The target was a DUF2793 domain-containing protein from Devosiaceae, possibly a single domain of it.

Target sequence: MIVHDNSILEALLRGATHYLDLGNGAEAAVYYGIDGGAAMLAPNGTRRSGRWVMSSTGYHVDWEGGPSADWQIDIEPGRIGYRDGDGVEKGRVTKIVPGNAIAA

Starting sequence of the 70-residue minibinder: MSEEEKKEVEELLKRVFKKHFPKNPELVNEQLKSDEQSETLLRILKYAAEKRGSKEMAEAYEAYKEMVAN

Co-folded model of the target and the binder:
């Protein structure tokens, strides 16, 4: 089930770090800052910074230097997935922790 | 908690989601199918109770928290 309720999205994202399985053993982490800042730790160890905001279809992330994308959260029994603007699943959430777990 | 009490909590959660999250009224039904996602549901209920100041949401959070602790 796609999360359409902004309060539910806020509960999942704001002030939390999501760990993601991107497939083929690739893992990433994304922090959604209380202040609208965002940070990512990519599978290759590269760090990115950006901003995030709620949108009409889910939420939106603008990474410095690109890309910018719309995202949706899909919650199924035993599974939380990230879907892109075309509805394609790009990753599966493996853990959500409070705070910025990827801070330097 | 007895099985009867657990069913009462689940019915409370379903009622609360239908009332308070009209864009995802059945989300709790899917979360209740898997014990592996109880922390996600607790996070949603806690956030909504705090942000909305709803006594009903706070009661749902505490009831579910007790249910999963047993």
């Amino acid at each position: 089930m796609i999360v359409h309720d902004n309060s539910i999205l806020e509960a999942l994202l704001r002030g939390a770090t999501h760990y993601l399985d991107l497939g083929n053993g690739a893992e990433a982490a994304v922090y959604y800052g209380i202040d609208g800042g965002a940070a990512m730790l990519a599978p290759n160890g590269t760090r990115r910074s950006g901003r995030w905001v709620m949108s009409s279809t889910g939420y939106h992330v603008d990474w410095e230097g690109g890309p910018s994308a719309d995202w949706q959260i899909d919650i199924e029994p035993g599974r939380i997935g990230y879907r892109d603007g075309d509805g394609v699943e790009k990753g599966r959430v493996t853990k959500i922790v409070p705070g910025n777990a990827i801070a330097a | 908690m007895s099985e009867e009490e657990k069913k009462e909590v689940e019915e409370l959660l379903k009622r609360v989601f239908k009332k308070h999250f009209p864009k995802n009224p059945e989300l709790v039904n899917e979360q209740l199918k898997s014990d592996e996602q109880s922390e996600t549901l607790l996070r949603i209920l806690k956030y909504a109770a705090e942000k909305r100041g709803s006594k009903e949401m706070a009661e749902a959070y505490e009831a579910y928290k007790e249910m999963v602790a047993n």

The site comprised the target's N-terminal loop (Met1 to Asp5), the following helix (Ser7 to Leu12), and a turn with its flanking strands (Ile75 to Ile80). The binder faced it with helices 2 and 3 and the loops leading into them. All structures below, and all gains, losses and neutral effects, were computational estimates rather than measurements.

## Round 1: Glu30Ala

Glu30, in binder helix 2, rested on target Pro77, close to the like charge of Glu76. Carrying Glu30Ala, the binder formed a stronger predicted interaction than the starting design and became the current lead. Alanine kept the Pro77 contact, so the gain probably came from relieving repulsion between two carboxylates.

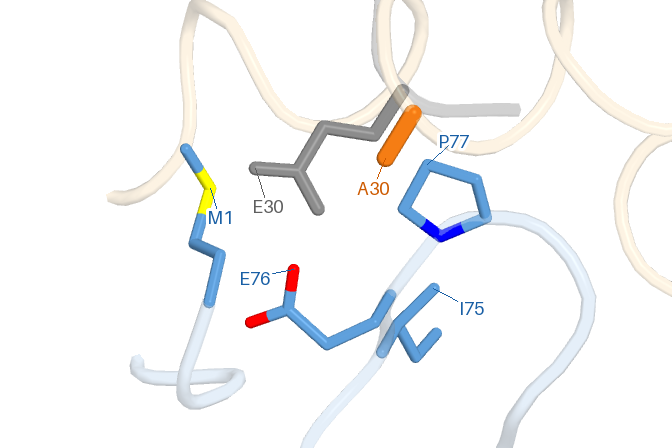
Glu30Ala, with the old side chain gray, the new one orange, and target Met1, Ile75, Glu76 and Pro77 blue. The close-ups each come from a single predicted structure, whose polar contacts are dashed; some don't hold up in repeat predictions, and the text doesn't count them.

## Round 2: Gln37Asn

In the current lead, Gln37 of helix 3 hydrogen-bonded to the backbone of target Glu76. The Gln37Asn variant's modelled grip was looser, and glutamine stayed. The shorter amide bonded to the backbone of target Gly78 instead, while binder Ser34 and Arg43 lost their bonds to the target backbone, which may explain the cost.

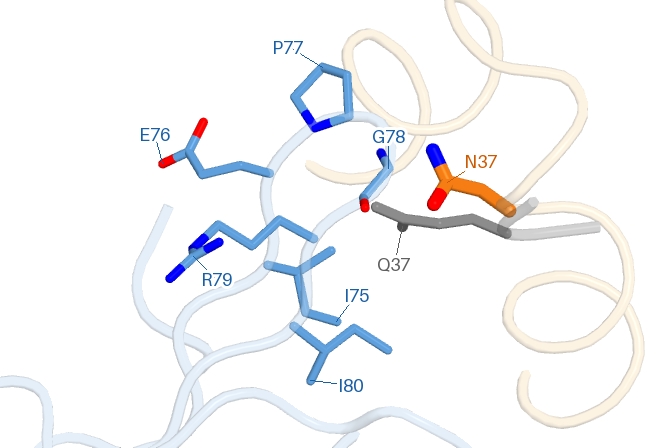
Gln37Asn beside target Ile75 to Ile80.

## Round 3: Phe21Lys

Phe21, in the binder loop before helix 2, lay against target Asp5, Ser7 and Ile8. In predicted binding, the Phe21Lys variant was severely impaired, and it was set aside. No reliable bound arrangement emerged. A flexible, charged chain was presumably a poor substitute for the broad ring, even with an aspartate nearby.

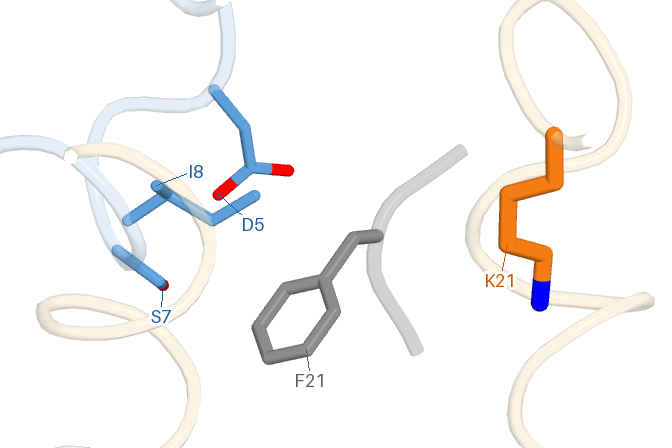
Phe21Lys laid onto the earlier design's pose, with target Asp5, Ser7 and Ile8.

## Round 4: Arg43Gln

Arg43, in binder helix 3, packed against target Ala11 and hydrogen-bonded to its backbone. The computed effect of Arg43Gln was strongly detrimental, so arginine remained. Glutamine preserved the bond but lost the packing, suggesting that arginine's long side chain contributed more than a hydrogen-bond donor.

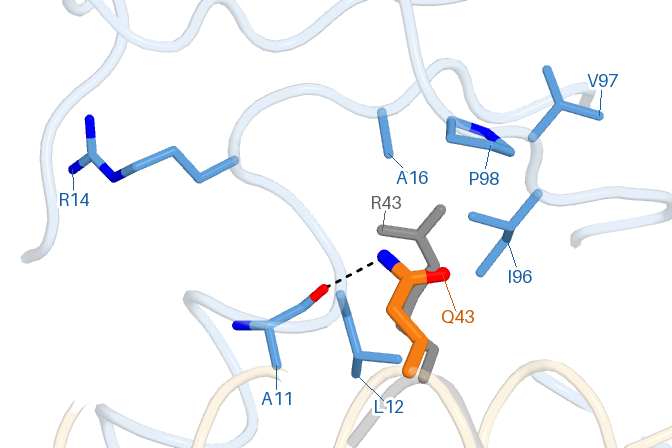
Arg43Gln near target Ala11, Leu12, Arg14 and Ile96.

## Round 5: Lys23Tyr and Leu27Met

Lys23, in the binder loop, touched target His4 and Asp5, while Leu27 of helix 2 sat among target Met1, Ile8 and Ile75. Together, Lys23Tyr and Leu27Met greatly compromised predicted affinity, and neither was kept. The variant could not be placed on the target with confidence, and the loss could not be assigned to either change alone.

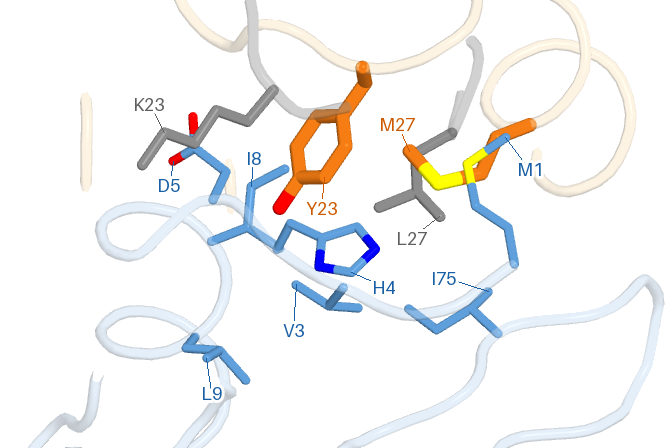
Lys23Tyr and Leu27Met laid onto the earlier design's pose, with target Met1, His4, Asp5, Ile8 and Ile75.

## Round 6: Ala48Asn

Ala48, in binder helix 3, had no consistent contact with the target. With Ala48Asn in place, the binder was expected to bind far better, and it became the current lead. Asparagine lay against target Ser7 and hydrogen-bonded to its backbone, while binder Tyr47 gained a bond to target Glu10. The longer, polar side chain apparently bridged a gap that alanine could not.

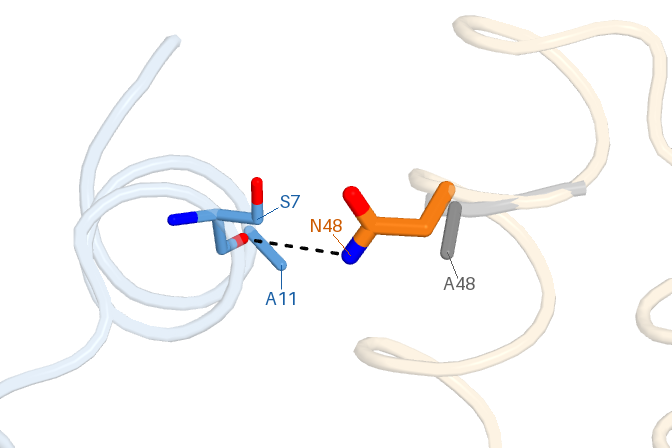
Ala48Asn beside target Ser7 and Ala11.

## Round 7: Ala30Val

Binder Ala30 touched only Pro77 on the target. Carrying Ala30Val, the binder formed a stronger modelled interaction, and the change was carried forward. Valine reached target Met1, Ile75 and Glu76 as well as Pro77. Its branched hydrocarbon probably filled the space better without bringing back glutamate's charge.

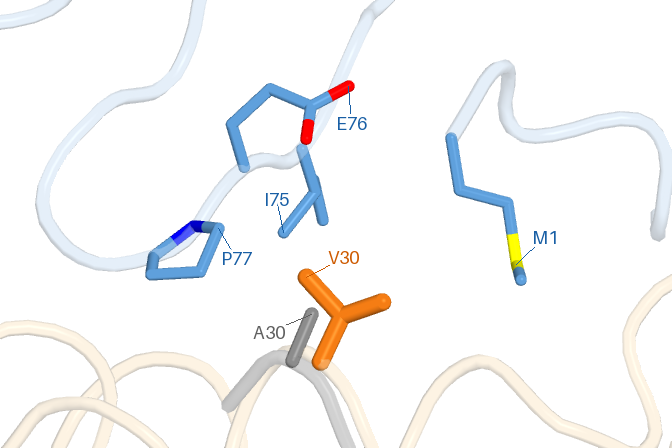
Ala30Val with target Met1, Ile75, Glu76 and Pro77.

## Round 8: Asn24Leu

Asn24, in the binder loop, hydrogen-bonded to the backbone of target Ile2, His4 and Asp5 and touched Val3, Asp5 and Ile8. The Asn24Leu variant's predicted grip was far looser, and it was dropped. Leucine touched target Met1, Val3 and Ile8, but the bonds vanished and binder Lys23 lost its contacts. Nonpolar packing seemingly could not replace an amide matched to exposed backbone.

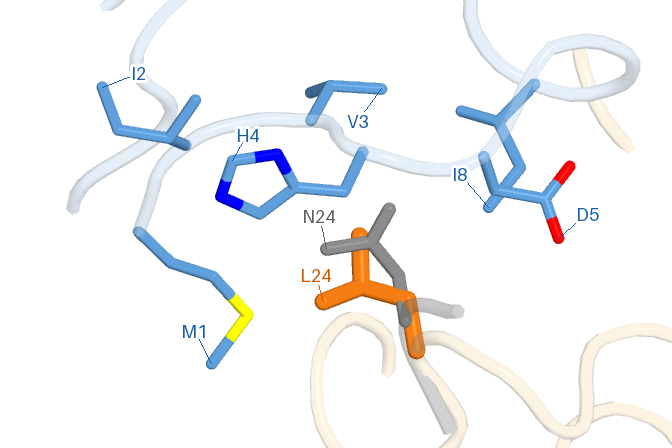
Asn24Leu beside target Met1 to Asp5 and Ile8.

## Round 9: Phe21Leu

This change put leucine in place of the binder ring covering target Asp5, Ser7 and Ile8. Computed binding of the Phe21Leu variant was badly impaired, so phenylalanine stayed. There was no dependable model of the complex to inspect, but the result suggested that hydrophobicity alone was insufficient here.

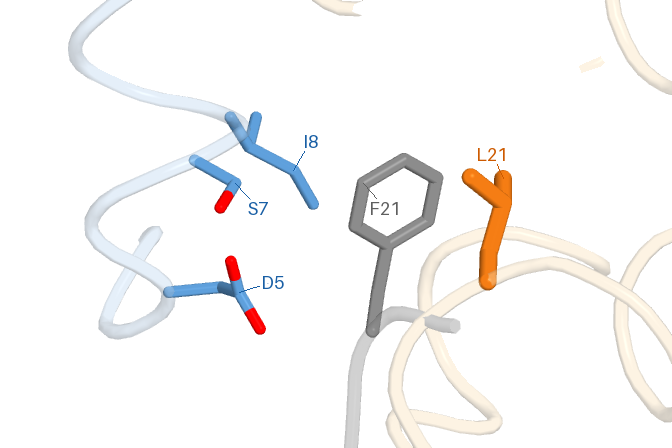
Phe21Leu laid onto the earlier design's pose, with target Asp5, Ser7 and Ile8.

## Round 10: Tyr47Phe

Tyr47, in binder helix 3, rested on target Glu10 and Ala11 and hydrogen-bonded to Glu10. The predicted effect of Tyr47Phe was about neutral, and tyrosine was retained. Phenylalanine kept the packing and added target Arg14, while binder Lys51 formed a salt bridge with target Glu10. Either the lost hydroxyl mattered little or the new contacts compensated.

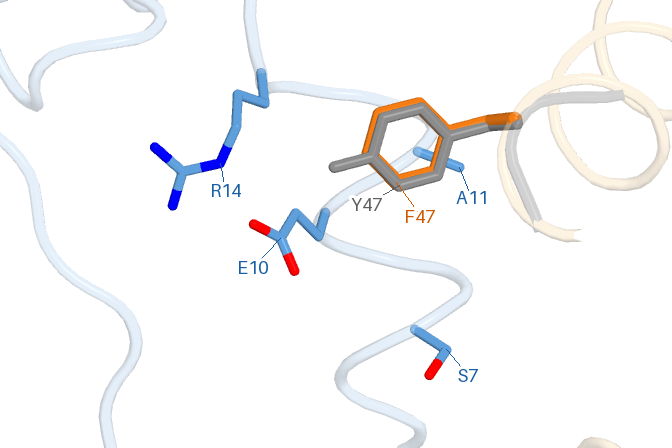
Tyr47Phe with target Ser7, Glu10, Ala11 and Arg14.

## Round 11: Lys23Val

Binder Lys23 lay along target His4 and Asp5. The Lys23Val change sharply reduced predicted affinity and was discarded. The variant's placement was uncertain, leaving no contacts to interpret. Lysine's reach and positive charge may have suited Asp5, or beta-branched valine may have distorted the binder loop.

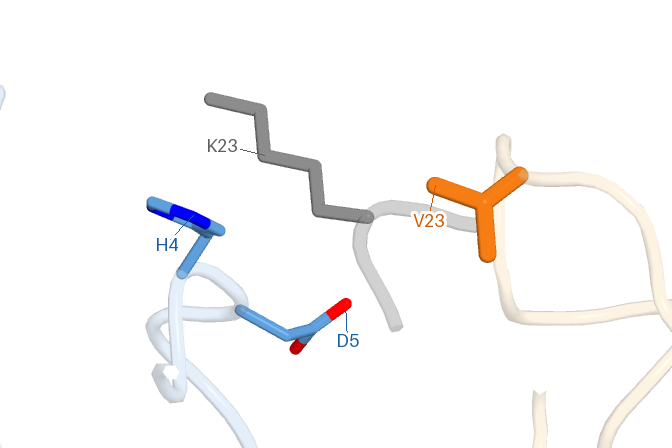
Lys23Val laid onto the earlier design's pose, with target His4 and Asp5.

## Round 12: Phe21Ile

Isoleucine next replaced binder Phe21 over target Asp5, Ser7 and Ile8. With Phe21Ile in place, the binder was expected to bind far worse, and the current lead stood. Again no trustworthy complex emerged. Taken with lysine and leucine, this pointed to a need for the ring's size or flat shape.

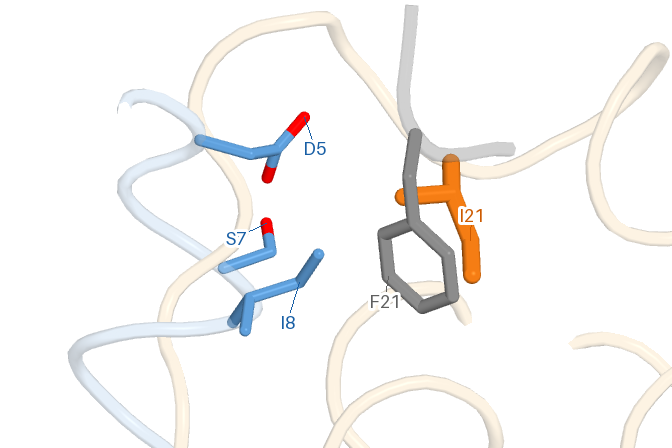
Phe21Ile laid onto the earlier design's pose, with target Asp5, Ser7 and Ile8.

## Round 13: Asn24Ser

Binder Asn24 held the backbone of target Ile2, His4 and Asp5. Carrying Asn24Ser, the binder formed a weaker predicted interaction, so asparagine remained. Serine kept the bonds to His4 and Asp5 but lost the Ile2 bond and the packing. Preserving part of the network probably explained why it cost less than leucine.

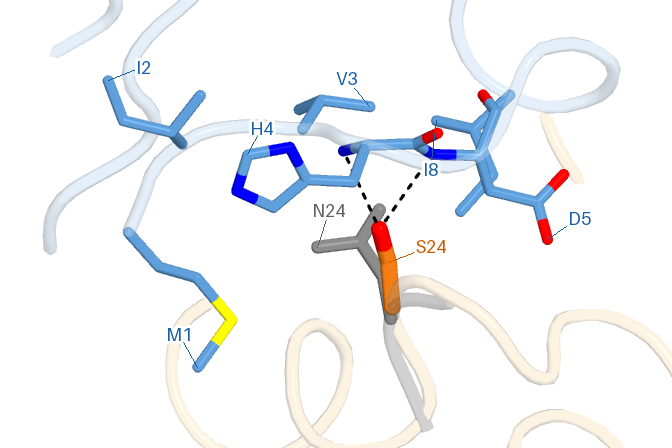
Asn24Ser beside target Met1 to Asp5 and Ile8.

## Round 14: Leu27Trp

Binder Leu27 occupied the nonpolar patch formed by target Met1, Ile8 and Ile75. The Leu27Trp variant's computed grip was much looser, and leucine was kept. Tryptophan touched Met1 and Ile75 but not Ile8, and binder Val30, Lys33 and Ser34 also lost contacts. The bulky indole may have kept helix 2 from seating closely.

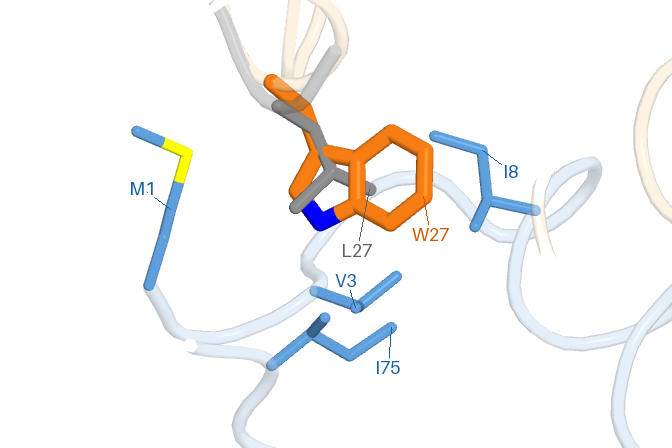
Leu27Trp with target Met1, Val3, Ile8 and Ile75.

## Round 15: Met57Leu

Met57, in binder helix 4, made no lasting contact with the target. In predicted binding, the Met57Leu variant was essentially unchanged, and it was not adopted. Leucine made no lasting contact either, consistent with a conservative swap away from the interface.

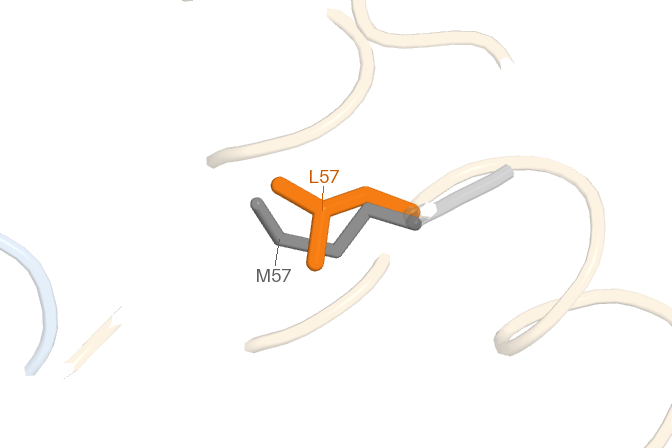
Met57Leu, with no target residue close enough to be drawn.

## Round 16: Arg52Asn

Arg52, in binder helix 3, hydrogen-bonded to target Ser7. The modelled effect of Arg52Asn was roughly neutral, and arginine stayed. Asparagine did not engage the target consistently, so the lost bond appeared dispensable, perhaps because binder Asn48 already held Ser7.

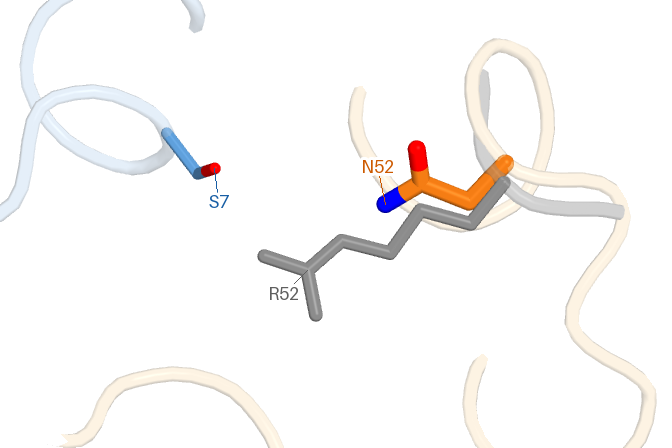
Arg52Asn near target Ser7.

## Round 17: Gln31Leu and Gln37Asp

Gln31 of binder helix 2 only grazed target Ile75, while binder Gln37 bonded to the backbone of target Glu76. Together, Gln31Leu and Gln37Asp boosted predicted affinity, and both entered the current lead. Leucine still just brushed Ile75, and aspartate bonded to the backbone of target Gly78. Binder Ser34 lost its own bond to Gly78, and binder Val30 lost touch with target Met1. These contacts did not explain the gain, particularly as Gln37Asn had made a similar switch and fared worse. Neither change could be credited alone.

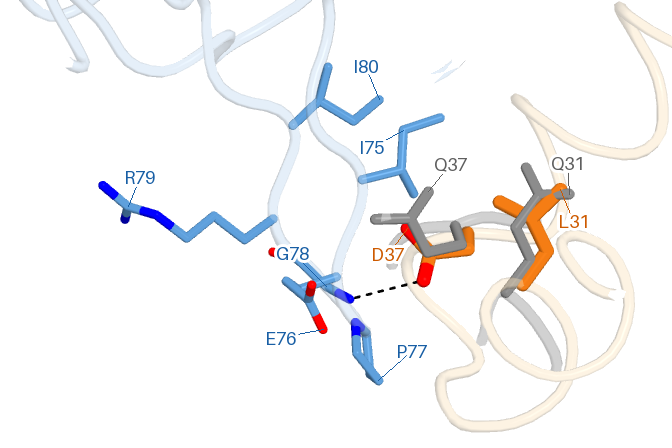
Gln31Leu and Gln37Asp beside target Ile75 to Ile80.

## Round 18: Ile44Phe

Ile44, in binder helix 3, nestled against target Ile8, Ala11 and Leu12. With Ile44Phe in place, the binder was expected to bind worse, and isoleucine was retained. The ring kept those partners and added target Ile75, so lost contacts could not account for the decline. Crowding was one possible cause.

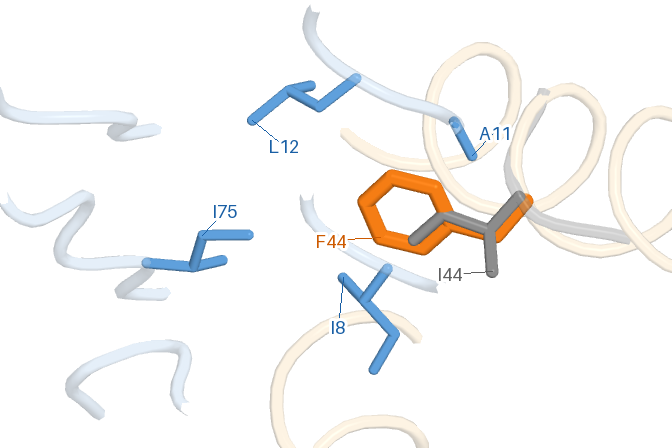
Ile44Phe with target Ile8, Ala11, Leu12 and Ile75.

## The final design and the target's preferences

The best design overall was the lead from round 17, carrying Glu30Val, Gln31Leu, Gln37Asp and Ala48Asn relative to the start. It was predicted to bind far better than the starting design, and its interface was modelled with confidence.

Final sequence: MSEEEKKEVEELLKRVFKKHFPKNPELVNVLLKSDEDSETLLRILKYNAEKRGSKEMAEAYEAYKEMVAN

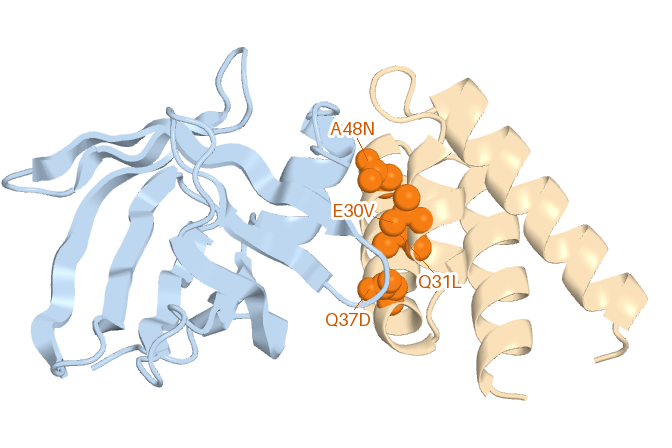
The whole final complex, with the target pale blue, the binder pale orange, and side chains that differ from the start as orange spheres.

Against the target's N-terminal segment, the predictions favored a binder loop with an aromatic ring at position 21, lysine at 23, and an asparagine at 24 bonding to the target backbone. On binder helix 2, they favored moderately sized nonpolar side chains: leucine at 27 for the patch of target Met1, Ile8 and Ile75, and valine at 30 beside target Glu76 and Pro77. Binder Leu31 and Asp37 were supported only as a pair.

Along the target helix, the predictions favored the binder's long Arg43, its compact, hydrophobic Ile44, and an Asn48 able to reach the backbone of target Ser7. They were largely indifferent to the changes tried at binder positions 47, 52 and 57.

They argued against aliphatic or lysine replacements at binder position 21, valine at 23, giving up hydrogen bonds at 24, a negative charge at 30, asparagine at 37, glutamine at 43, and bulky rings at 27 or 44.